Nanobody variants against a polyketide cyclase

The target is a polyketide cyclase from Actinomycetes.

Target sequence: MSTITGRRVVRASLDDAARLFLDWSQDARWRAQVRRMTVEPPGPARAGQRIVEELRFAGLDFVTPTRVEHAGPTDAEYRGGSAAVTVHGARRLQALPEGRVALVATLHIRLRGPLRPLTGLLAPSYRRLQEHDLDRLARILDSGTPDGDRAPLRERSAT

Starting nanobody, with residues numbered sequentially along the chain: QWQLVESGGGLVQAGGSLRLSCTASGFTFPIPIMGWYRQTAGNEREWVAYIVRNGNTLYADSVKGRFTISRDNAKNTVYLQMNSLKPEDTAVYYCATYVSGSSLSGRIDEYWGQGTPVTVSS

In silico complex, binder last:
């Protein structure tokens, strides 16, 4: 089991941060290697919501179903897996002084079957990917508005 | 049709070195993850080393510092340099590859070579 934690501080309202960070359907806007996020029911995280993440990582296509186990105004927790991977993760928002918000993402991951030894190898590479993605999210939020209705021309490629 | 062809096995004295090669064909290149396993009679296969297409490596504790995995993407080949060999390294060594199955399935498929025997004499 490998644990990957990332933290960023942004100047944004809790609501603006939650609109992106606590709504998995928005992940493709800021996560570079997510090819598709399918959520049911659509919209912000809620307990029981089912998520299918399609991720291209390390040259492999990971299709990982998860379920939101807990969700509140400032946090959500999810758990799931496939034949290839087991995951348990959380996203949290913490209000800070002076109009700032901390974004905290934690992921516990284990590869299954014959790939199990690779969990320790791939975790540093995934940590770097998460750091890049959190930087992208922070830039979106620090620009003062998530672009929910109007995408910037410079959106990240999902390929 | 895919192939994995191992070579480089044989008989060597303890303390000696061997270099195993595995050439892949019939796969989409570069192959995401390539690796080596080994198996002694009556036992399960034991992983030895992995290498990811980006060059990152992982080794079993029993071979760290003695074995080095590398790859040549232009030749579709993975290597295992085995130094300071011990009688306990005696096994059949298998090349393995890991690729995504159908993108709709999310399956990761595992492919194996036929194996190359290594014998380390005292």
């Amino acid at each position: 089991m490998s644990t990957i934690t990332g933290r960023r501080v942004v100047r944004a309202s809790l609501d603006d941060a939650a609109r992106l960070f606590l709504d998995w359907s928005q992940d493709a806007r800021w996560r570079a290697q997510v090819r598709r996020m399918t959520v049911e029911p659509p919209g912000p995280a809620r307990a029981g919501q089912r998520i299918v993440e399609e991720l291209r990582f390390a040259g492999l296509d990971f299709v990982t179903p998860t379920r939101v186990e807990h969700a509140g105004p400032t946090d959500a927790e999810y758990r799931g897996g496939s034949a290839a991977v087991t995951v348990h993760g959380a996203r949290r928002l913490q209000a800070l002084p002076e109009g700032r918000v901390a974004l905290v993402a934690t992921l516990h991951i284990r590869l299954r079957g014959p790939l199990r030894p690779l969990t320790g190898l791939l975790a540093p590479s995934y940590r770097r990917l998460q750091e890049h993605d959190l930087d992208r999210l922070a830039r979106i939020l620090d620009s003062g508005t998530p672009d929910g209705d109007r995408a910037p021309l410079r959106e990240r490629s999902a390929t | 049709q895919w192939q994995l062809v191992e070579s480089g096995g044989g008989l060597v004295q303890a303390g000696g070195s061997l270099r195993l090669s595995c050439t892949a064909s019939g796969f989409t290149f570069p192959i995401p993850i390539m690796g080596w396993y080994r198996q002694t009679a009556g036992n399960e296969r034991e992983w030895v080393a992995y290498i990811v297409r980006n060059g990152n490596t992982l080794y079993a504790d029993s071979v760290k510092g003695r074995f080095t995995i590398s790859r040549d993407n232009a030749k579709n080949t993975v290597y295992l340099q085995m130094n300071s060999l011990k009688p306990e390294d005696t096994a059949v060594y298998y090349c393995a590859t890991y690729v995504s199955g159908s993108s709709l399935s999310g399956r990761i498929d595992e492919y194996w070579g036929q194996g190359t025997p290594v014998t380390v004499s005292s």

None of these binders has been made or assayed, so every structure and binding effect is a prediction.

1. The replacement p.Asn56Tyr puts a large aromatic ring in the binder's CDR2 loop, where asparagine only grazes target Leu121 and Ser125. Carrying it, the binder is predicted to be impaired in binding relative to the starting design. The complex cannot be modelled reliably, so any explanation is a guess, though the ring may be too bulky for this edge of the interface. The starting design remains the current lead.

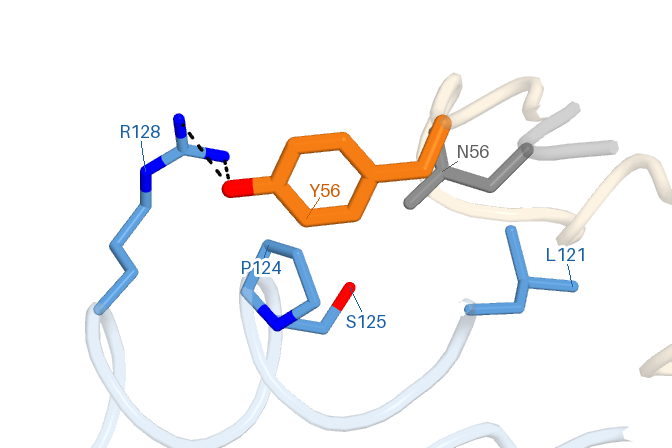
The site of p.Asn56Tyr, with the old side chain in gray, the new one in orange, and target Leu121, Pro124, Ser125 and Arg128 in blue. In every panel, a dashed line is a polar contact in that particular model; the text counts only contacts that most of the models share.

2. This candidate combines p.Ile33Val in CDR1 with p.Tyr98Met in CDR3. Binder Ile33 rests against target Leu60 and Leu118, and binder Tyr98 against target Pro114 and Leu115. The variant is predicted to bind about as well as the current lead, which is retained. Val33 keeps only Leu118, Met98 adds Leu118 to the tyrosine's partners, and binder Tyr50 loses its hydrogen bond to the target Pro114 backbone. Gains and losses may cancel.

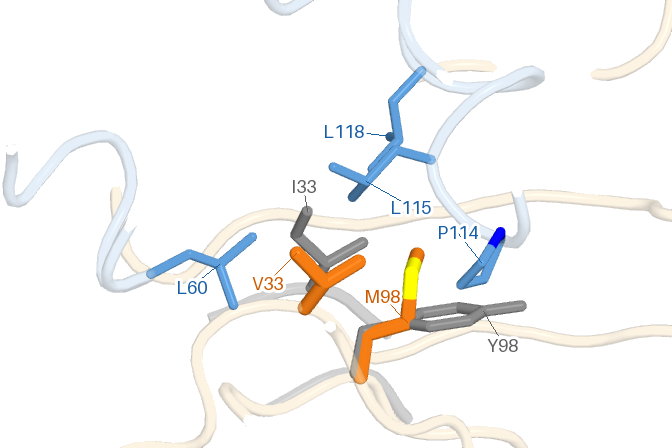
The replacements p.Ile33Val and p.Tyr98Met, with target Leu60, Pro114, Leu115 and Leu118.

3. Next come p.Tyr50Phe and p.Asn56Ile, both in CDR2. Binder Tyr50 hydrogen-bonds to the target Pro114 backbone and lies against Pro117 and Leu118, while binder Asn56 skims target Leu121 and Ser125. With both replacements, the binder is expected to grip about the same, and neither is kept. Phe50 lacks the hydrogen bond but preserves the packing, and Ile56 just brushes Leu121. This suggests that the ring at position 50 matters more than its hydroxyl.

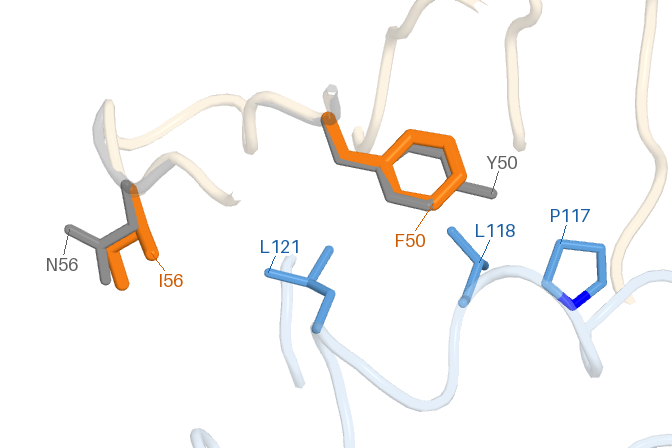
The replacements p.Tyr50Phe and p.Asn56Ile near target Pro117, Leu118 and Leu121, with the old binder laid onto the new pose.

4. Let's talk about p.Val52Leu and p.Arg53Trp, made together in CDR2. Binder Val52 contacts target Leu121, and binder Arg53 sits near another positive charge, target Arg56. The pair is predicted to help binding, and this candidate becomes the current lead. Leu52 still meets Leu121, while Trp53 settles against target Ala58. Trading charge repulsion for nonpolar contact is a plausible reason, but neither replacement is tried alone, so the credit stays with the pair.

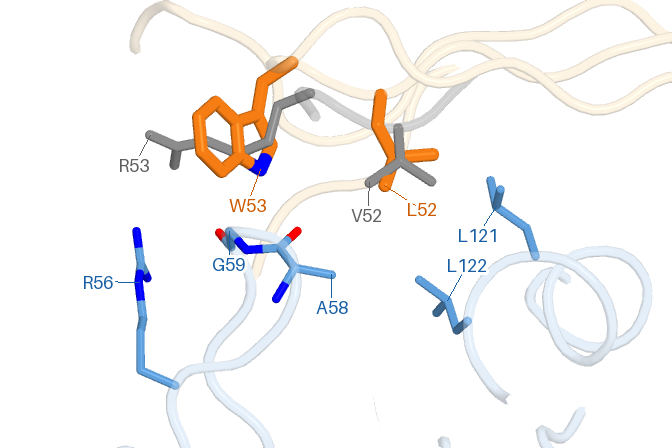
The replacements p.Val52Leu and p.Arg53Trp, with target Arg56, Ala58, Gly59, Leu121 and Leu122.

5. The replacement p.Leu58Phe enlarges a CDR2 side chain that leans on target Leu121. The thing to know is that it weakens the predicted interaction, so the current lead keeps its leucine. No trustworthy arrangement of the complex emerges, leaving no contacts to interpret. Perhaps a rigid ring does not fit the way this particular binder sits on the target helix.

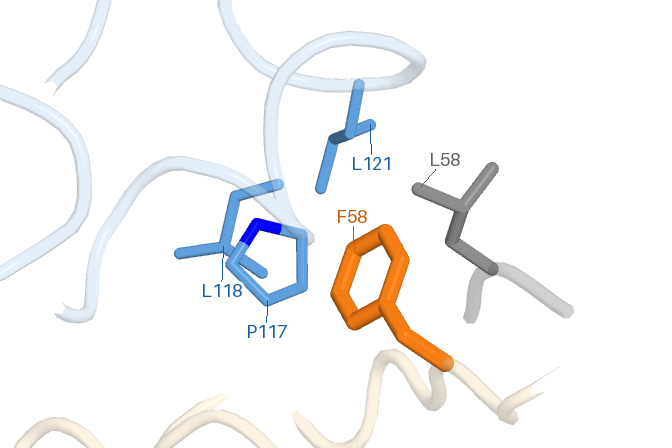
The site of p.Leu58Phe, with target Pro117, Leu118 and Leu121.

6. Here p.Tyr98Met appears alone, removing the CDR3 ring that covers target Pro114 and Leu115. Carrying it, the binder is essentially unchanged in predicted binding, and the current lead stands. Methionine reaches the same loop residues, although binder Ile33 parts from target Leu60 and framework Tyr37 loses its hydrogen bond to the target Pro114 backbone. A flexible nonpolar chain seems an adequate substitute for the ring.

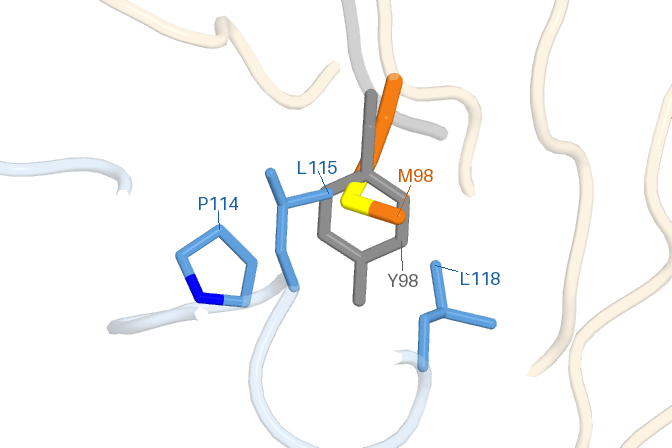
The site of p.Tyr98Met, with target Pro114, Leu115 and Leu118.

7. In CDR3, p.Gly106Asp adds an acidic side chain where glycine scarcely reaches target Val63. The variant is computed to bind about as well as the current lead and is set aside. Asp106 makes fuller contact with Val63, while binder Ile33 loses target Leu60. A carboxylate probably gains little from lying beside a nonpolar valine.

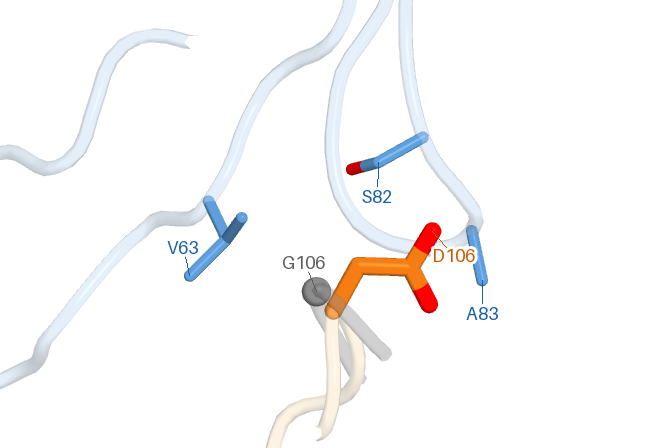
The site of p.Gly106Asp, with target Val63, Ser82 and Ala83.

8. The replacement p.Asn56Leu exchanges the CDR2 amide at the fringe of target Leu121 for a hydrocarbon of similar size. With it, the binder's modelled grip is about the same, so Asn56 stays. Leu56 now presses on Leu121, but binder Leu58 lets go of that residue. Binder Ile33 also loses target Leu60, and binder Tyr37 its hydrogen bond. The leucine appears to redistribute contact without a net benefit.

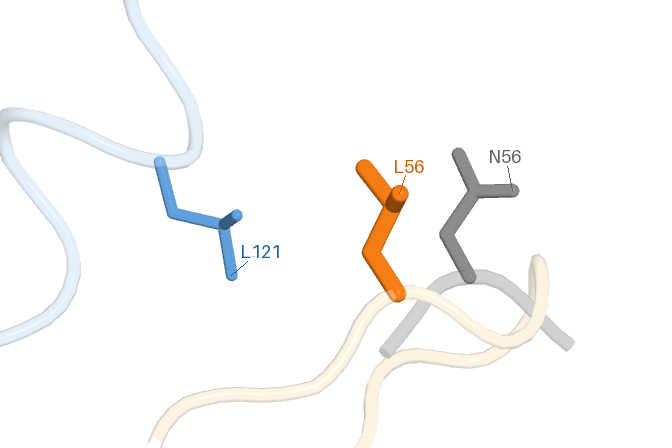
The site of p.Asn56Leu, with target Leu121.

9. Consider p.Tyr50Val in CDR2 together with p.Ser100Val in CDR3. Binder Tyr50 hydrogen-bonds to the target Pro114 backbone and covers Pro117 and Leu118, while binder Ser100 touches target Asp61 and hydrogen-bonds to its backbone. The pair is predicted to hurt binding severely and is dropped. There is no dependable model of the new contacts. Valine offers neither a broad ring nor a hydroxyl, so both attachment points may suffer, but the damage cannot be assigned to either replacement.

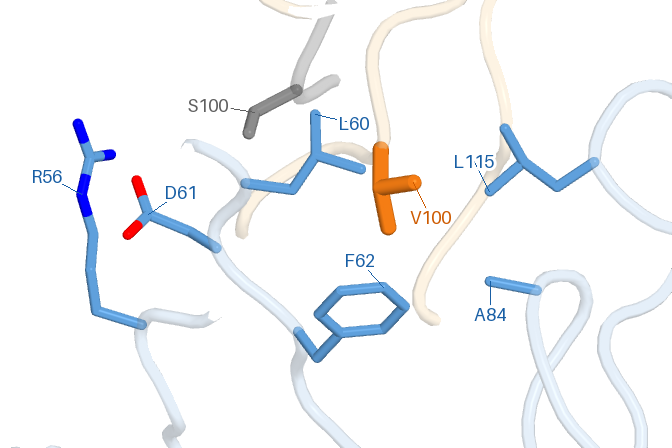
The site of p.Ser100Val, with target residues including Leu60, Asp61 and Phe62.

10. The replacement p.Leu104Lys puts a positive charge in CDR3, where leucine makes only glancing contact with target Val63. The thing to know is that it leaves the predicted interaction much as it was, and it is not adopted. Lys104 lies near the like charge of target Arg36. Any repulsion seems mild, perhaps because water screens charges at the rim of the interface.

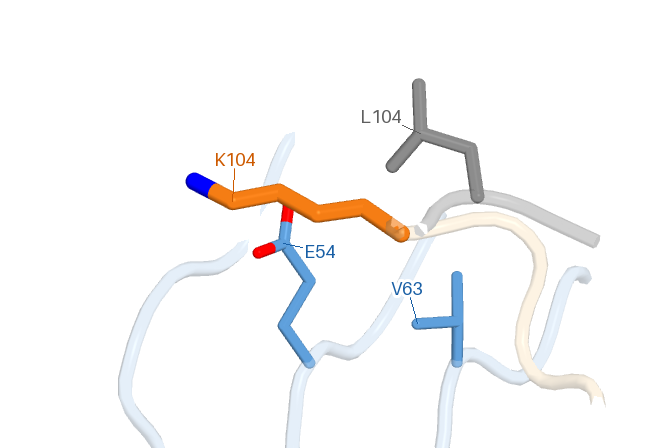
The site of p.Leu104Lys, with target Glu54 and Val63.

11. At the same position, p.Leu104Tyr substitutes an aromatic ring for the leucine that skims target Val63. Carrying it, the binder is effectively unchanged in computed binding, and the current lead holds. Tyrosine likewise only brushes Val63. Since aliphatic, charged and aromatic residues fare alike, position 104 probably contributes little.

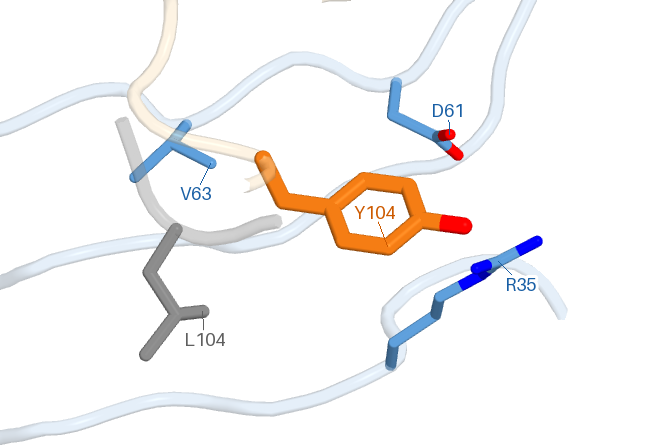
The replacement p.Leu104Tyr near target Arg35, Asp61 and Val63, with the old binder laid onto the new pose.

12. The replacement p.Tyr98Trp enlarges the CDR3 ring lying against target Pro114 and Leu115. This variant is predicted to bind about as well as the current lead and is not carried forward. Trp98 keeps those partners, binder Leu52 gains target Leu118, and binder Ile108 gains target Phe62. Meanwhile binder Ile33 and Leu58 lose target Leu60 and Leu121, respectively, and the hydrogen bond from binder Tyr37 disappears. Extra bulk seems to shuffle the packing without improving it.

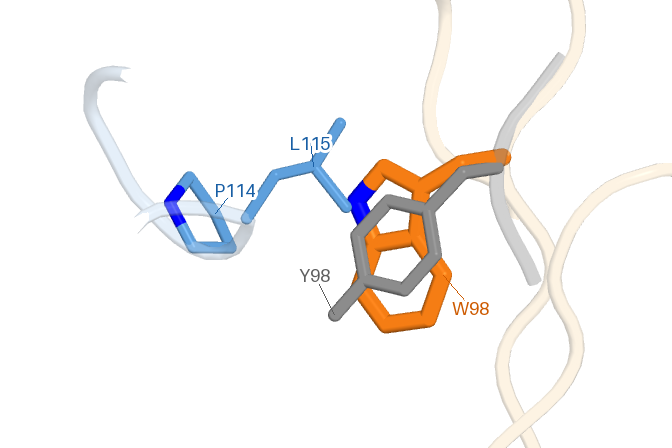
The site of p.Tyr98Trp, with target Pro114 and Leu115.

13. The replacement p.Tyr98Val exchanges that same ring over target Pro114 and Leu115 for a short, branched side chain. With it, the binder is predicted to grip better and becomes the current lead. Val98 touches only Pro114, and binder Ile108 gains target Ala84. Binder Ile33 loses target Leu60 and binder Tyr37 loses its hydrogen bond, so the contacts alone do not explain the gain. A compact residue that suits an extended backbone may let the binder seat itself differently.

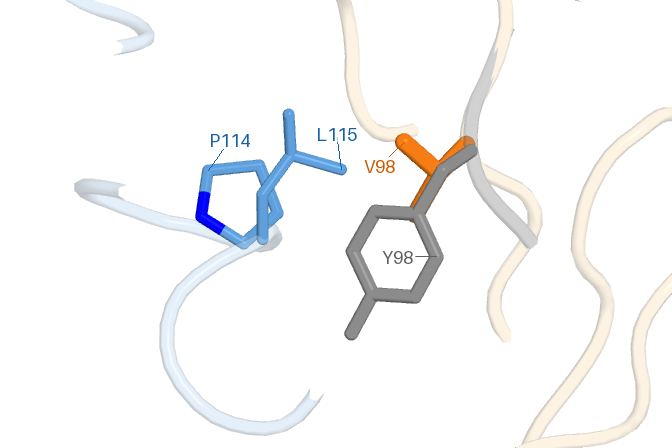
The site of p.Tyr98Val, with target Pro114 and Leu115.

14. Let's talk about p.Leu58Phe on this background, where binder Leu58 rests on target Leu118. It is predicted to help binding, and the candidate takes over as the current lead. Phe58 spreads across target Leu118, Leu121 and Leu122, a nonpolar helix face well suited to a broad ring, while binder Leu52 gives up Leu121. The same replacement was unfavorable in candidate 5, which differs only in having Tyr98. Valine there presumably shifts the binder enough to accommodate the ring, so a replacement's value can depend on a residue in another loop.

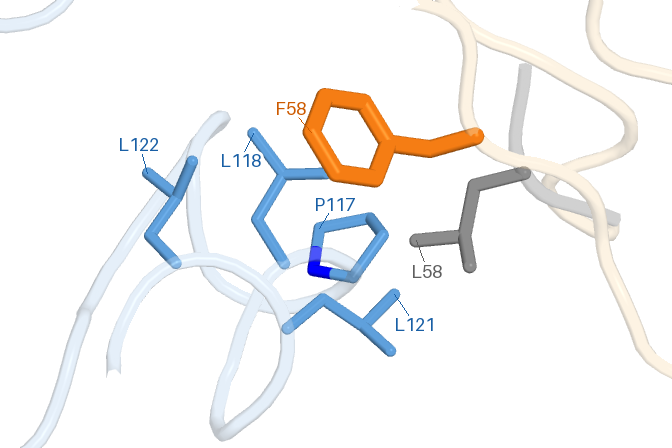
The site of p.Leu58Phe, with target Pro117, Leu118, Leu121 and Leu122.

15. In CDR3, p.Val98Pro replaces the valine that contacts target Pro114. The thing to know is that it greatly weakens the predicted interaction, so Val98 stays. Pro98 meets target Leu60 and Leu115 instead, and contacts shift across the other loops. Among the changes, binder Pro32 moves from target Leu60 to Ala58, binder Trp53 loses target Gly59, and binder Phe58 loses target Leu118. Proline is close to valine in size, so its constrained backbone and missing amide hydrogen are the likelier causes.

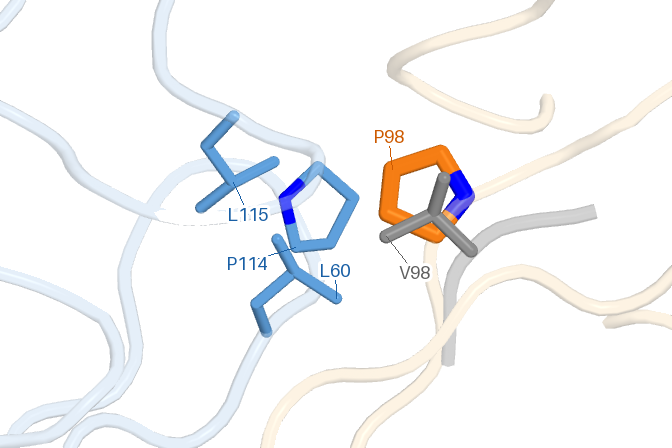
The site of p.Val98Pro, with target Leu60, Pro114 and Leu115.

16. The replacement p.Phe58Lys puts a flexible, charged chain in place of the CDR2 ring spanning target Leu118, Leu121 and Leu122. Carrying it, the binder is predicted to be badly impaired relative to the current lead, which keeps Phe58. Lys58 leaves the leucines to lie against target Pro117 and hydrogen-bond to its backbone. Binder Ile33 and Leu52 pick up the vacated leucines, while binder Trp53 loses target Gly59. These new contacts apparently cannot make up for the ring's nonpolar coverage.

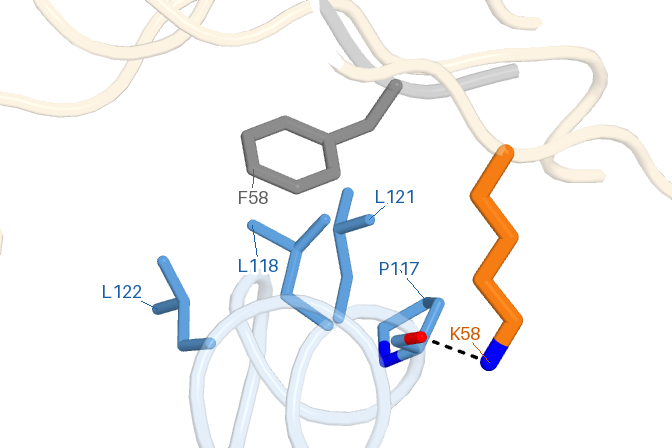
The site of p.Phe58Lys, with target Pro117, Leu118, Leu121 and Leu122.

The best design overall is candidate 14, which carries p.Val52Leu, p.Arg53Trp, p.Leu58Phe and p.Tyr98Val. It is predicted to bind far better than the starting design, and its interface is modelled with moderate confidence.

Final sequence: QWQLVESGGGLVQAGGSLRLSCTASGFTFPIPIMGWYRQTAGNEREWVAYILWNGNTFYADSVKGRFTISRDNAKNTVYLQMNSLKPEDTAVYYCATVVSGSSLSGRIDEYWGQGTPVTVSS

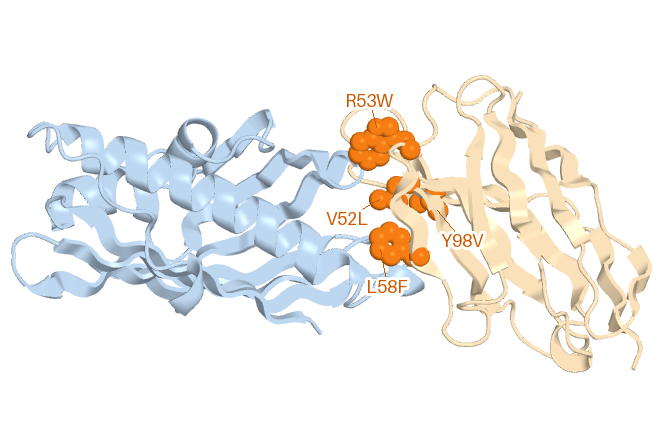
The whole final complex, with the target in pale blue, the binder in pale orange, and side chains that differ from the start as orange spheres.

The predictions favor a largely nonpolar binding surface. Against the target helix, they favor phenylalanine at binder position 58 to cover target Leu118, Leu121 and Leu122, in combination with a compact valine at binder position 98 beside target Pro114. An aromatic ring at binder position 50 appears worth keeping over target Pro117 and Leu118, though its hydroxyl may be dispensable. Binder Leu52 and Trp53 are favored as a pair, with the uncharged tryptophan against target Ala58 and Gly59.

Other binder residues complete the modelled interface, although none is varied alone. Pro32 meets target Gly59 and Leu60, Trp47 meets target Pro117, Ile108 sits among target Leu60, Ala84 and Leu115, Glu110 touches target Pro114, and Ser100 hydrogen-bonds to the target Asp61 backbone.

On the binder, the predictions argue against lysine at 58, proline at 98, tyrosine at 56, valines at 50 and 100 together, and Phe58 alongside Tyr98. They show little to gain from the replacements tried at peripheral positions 104 and 106.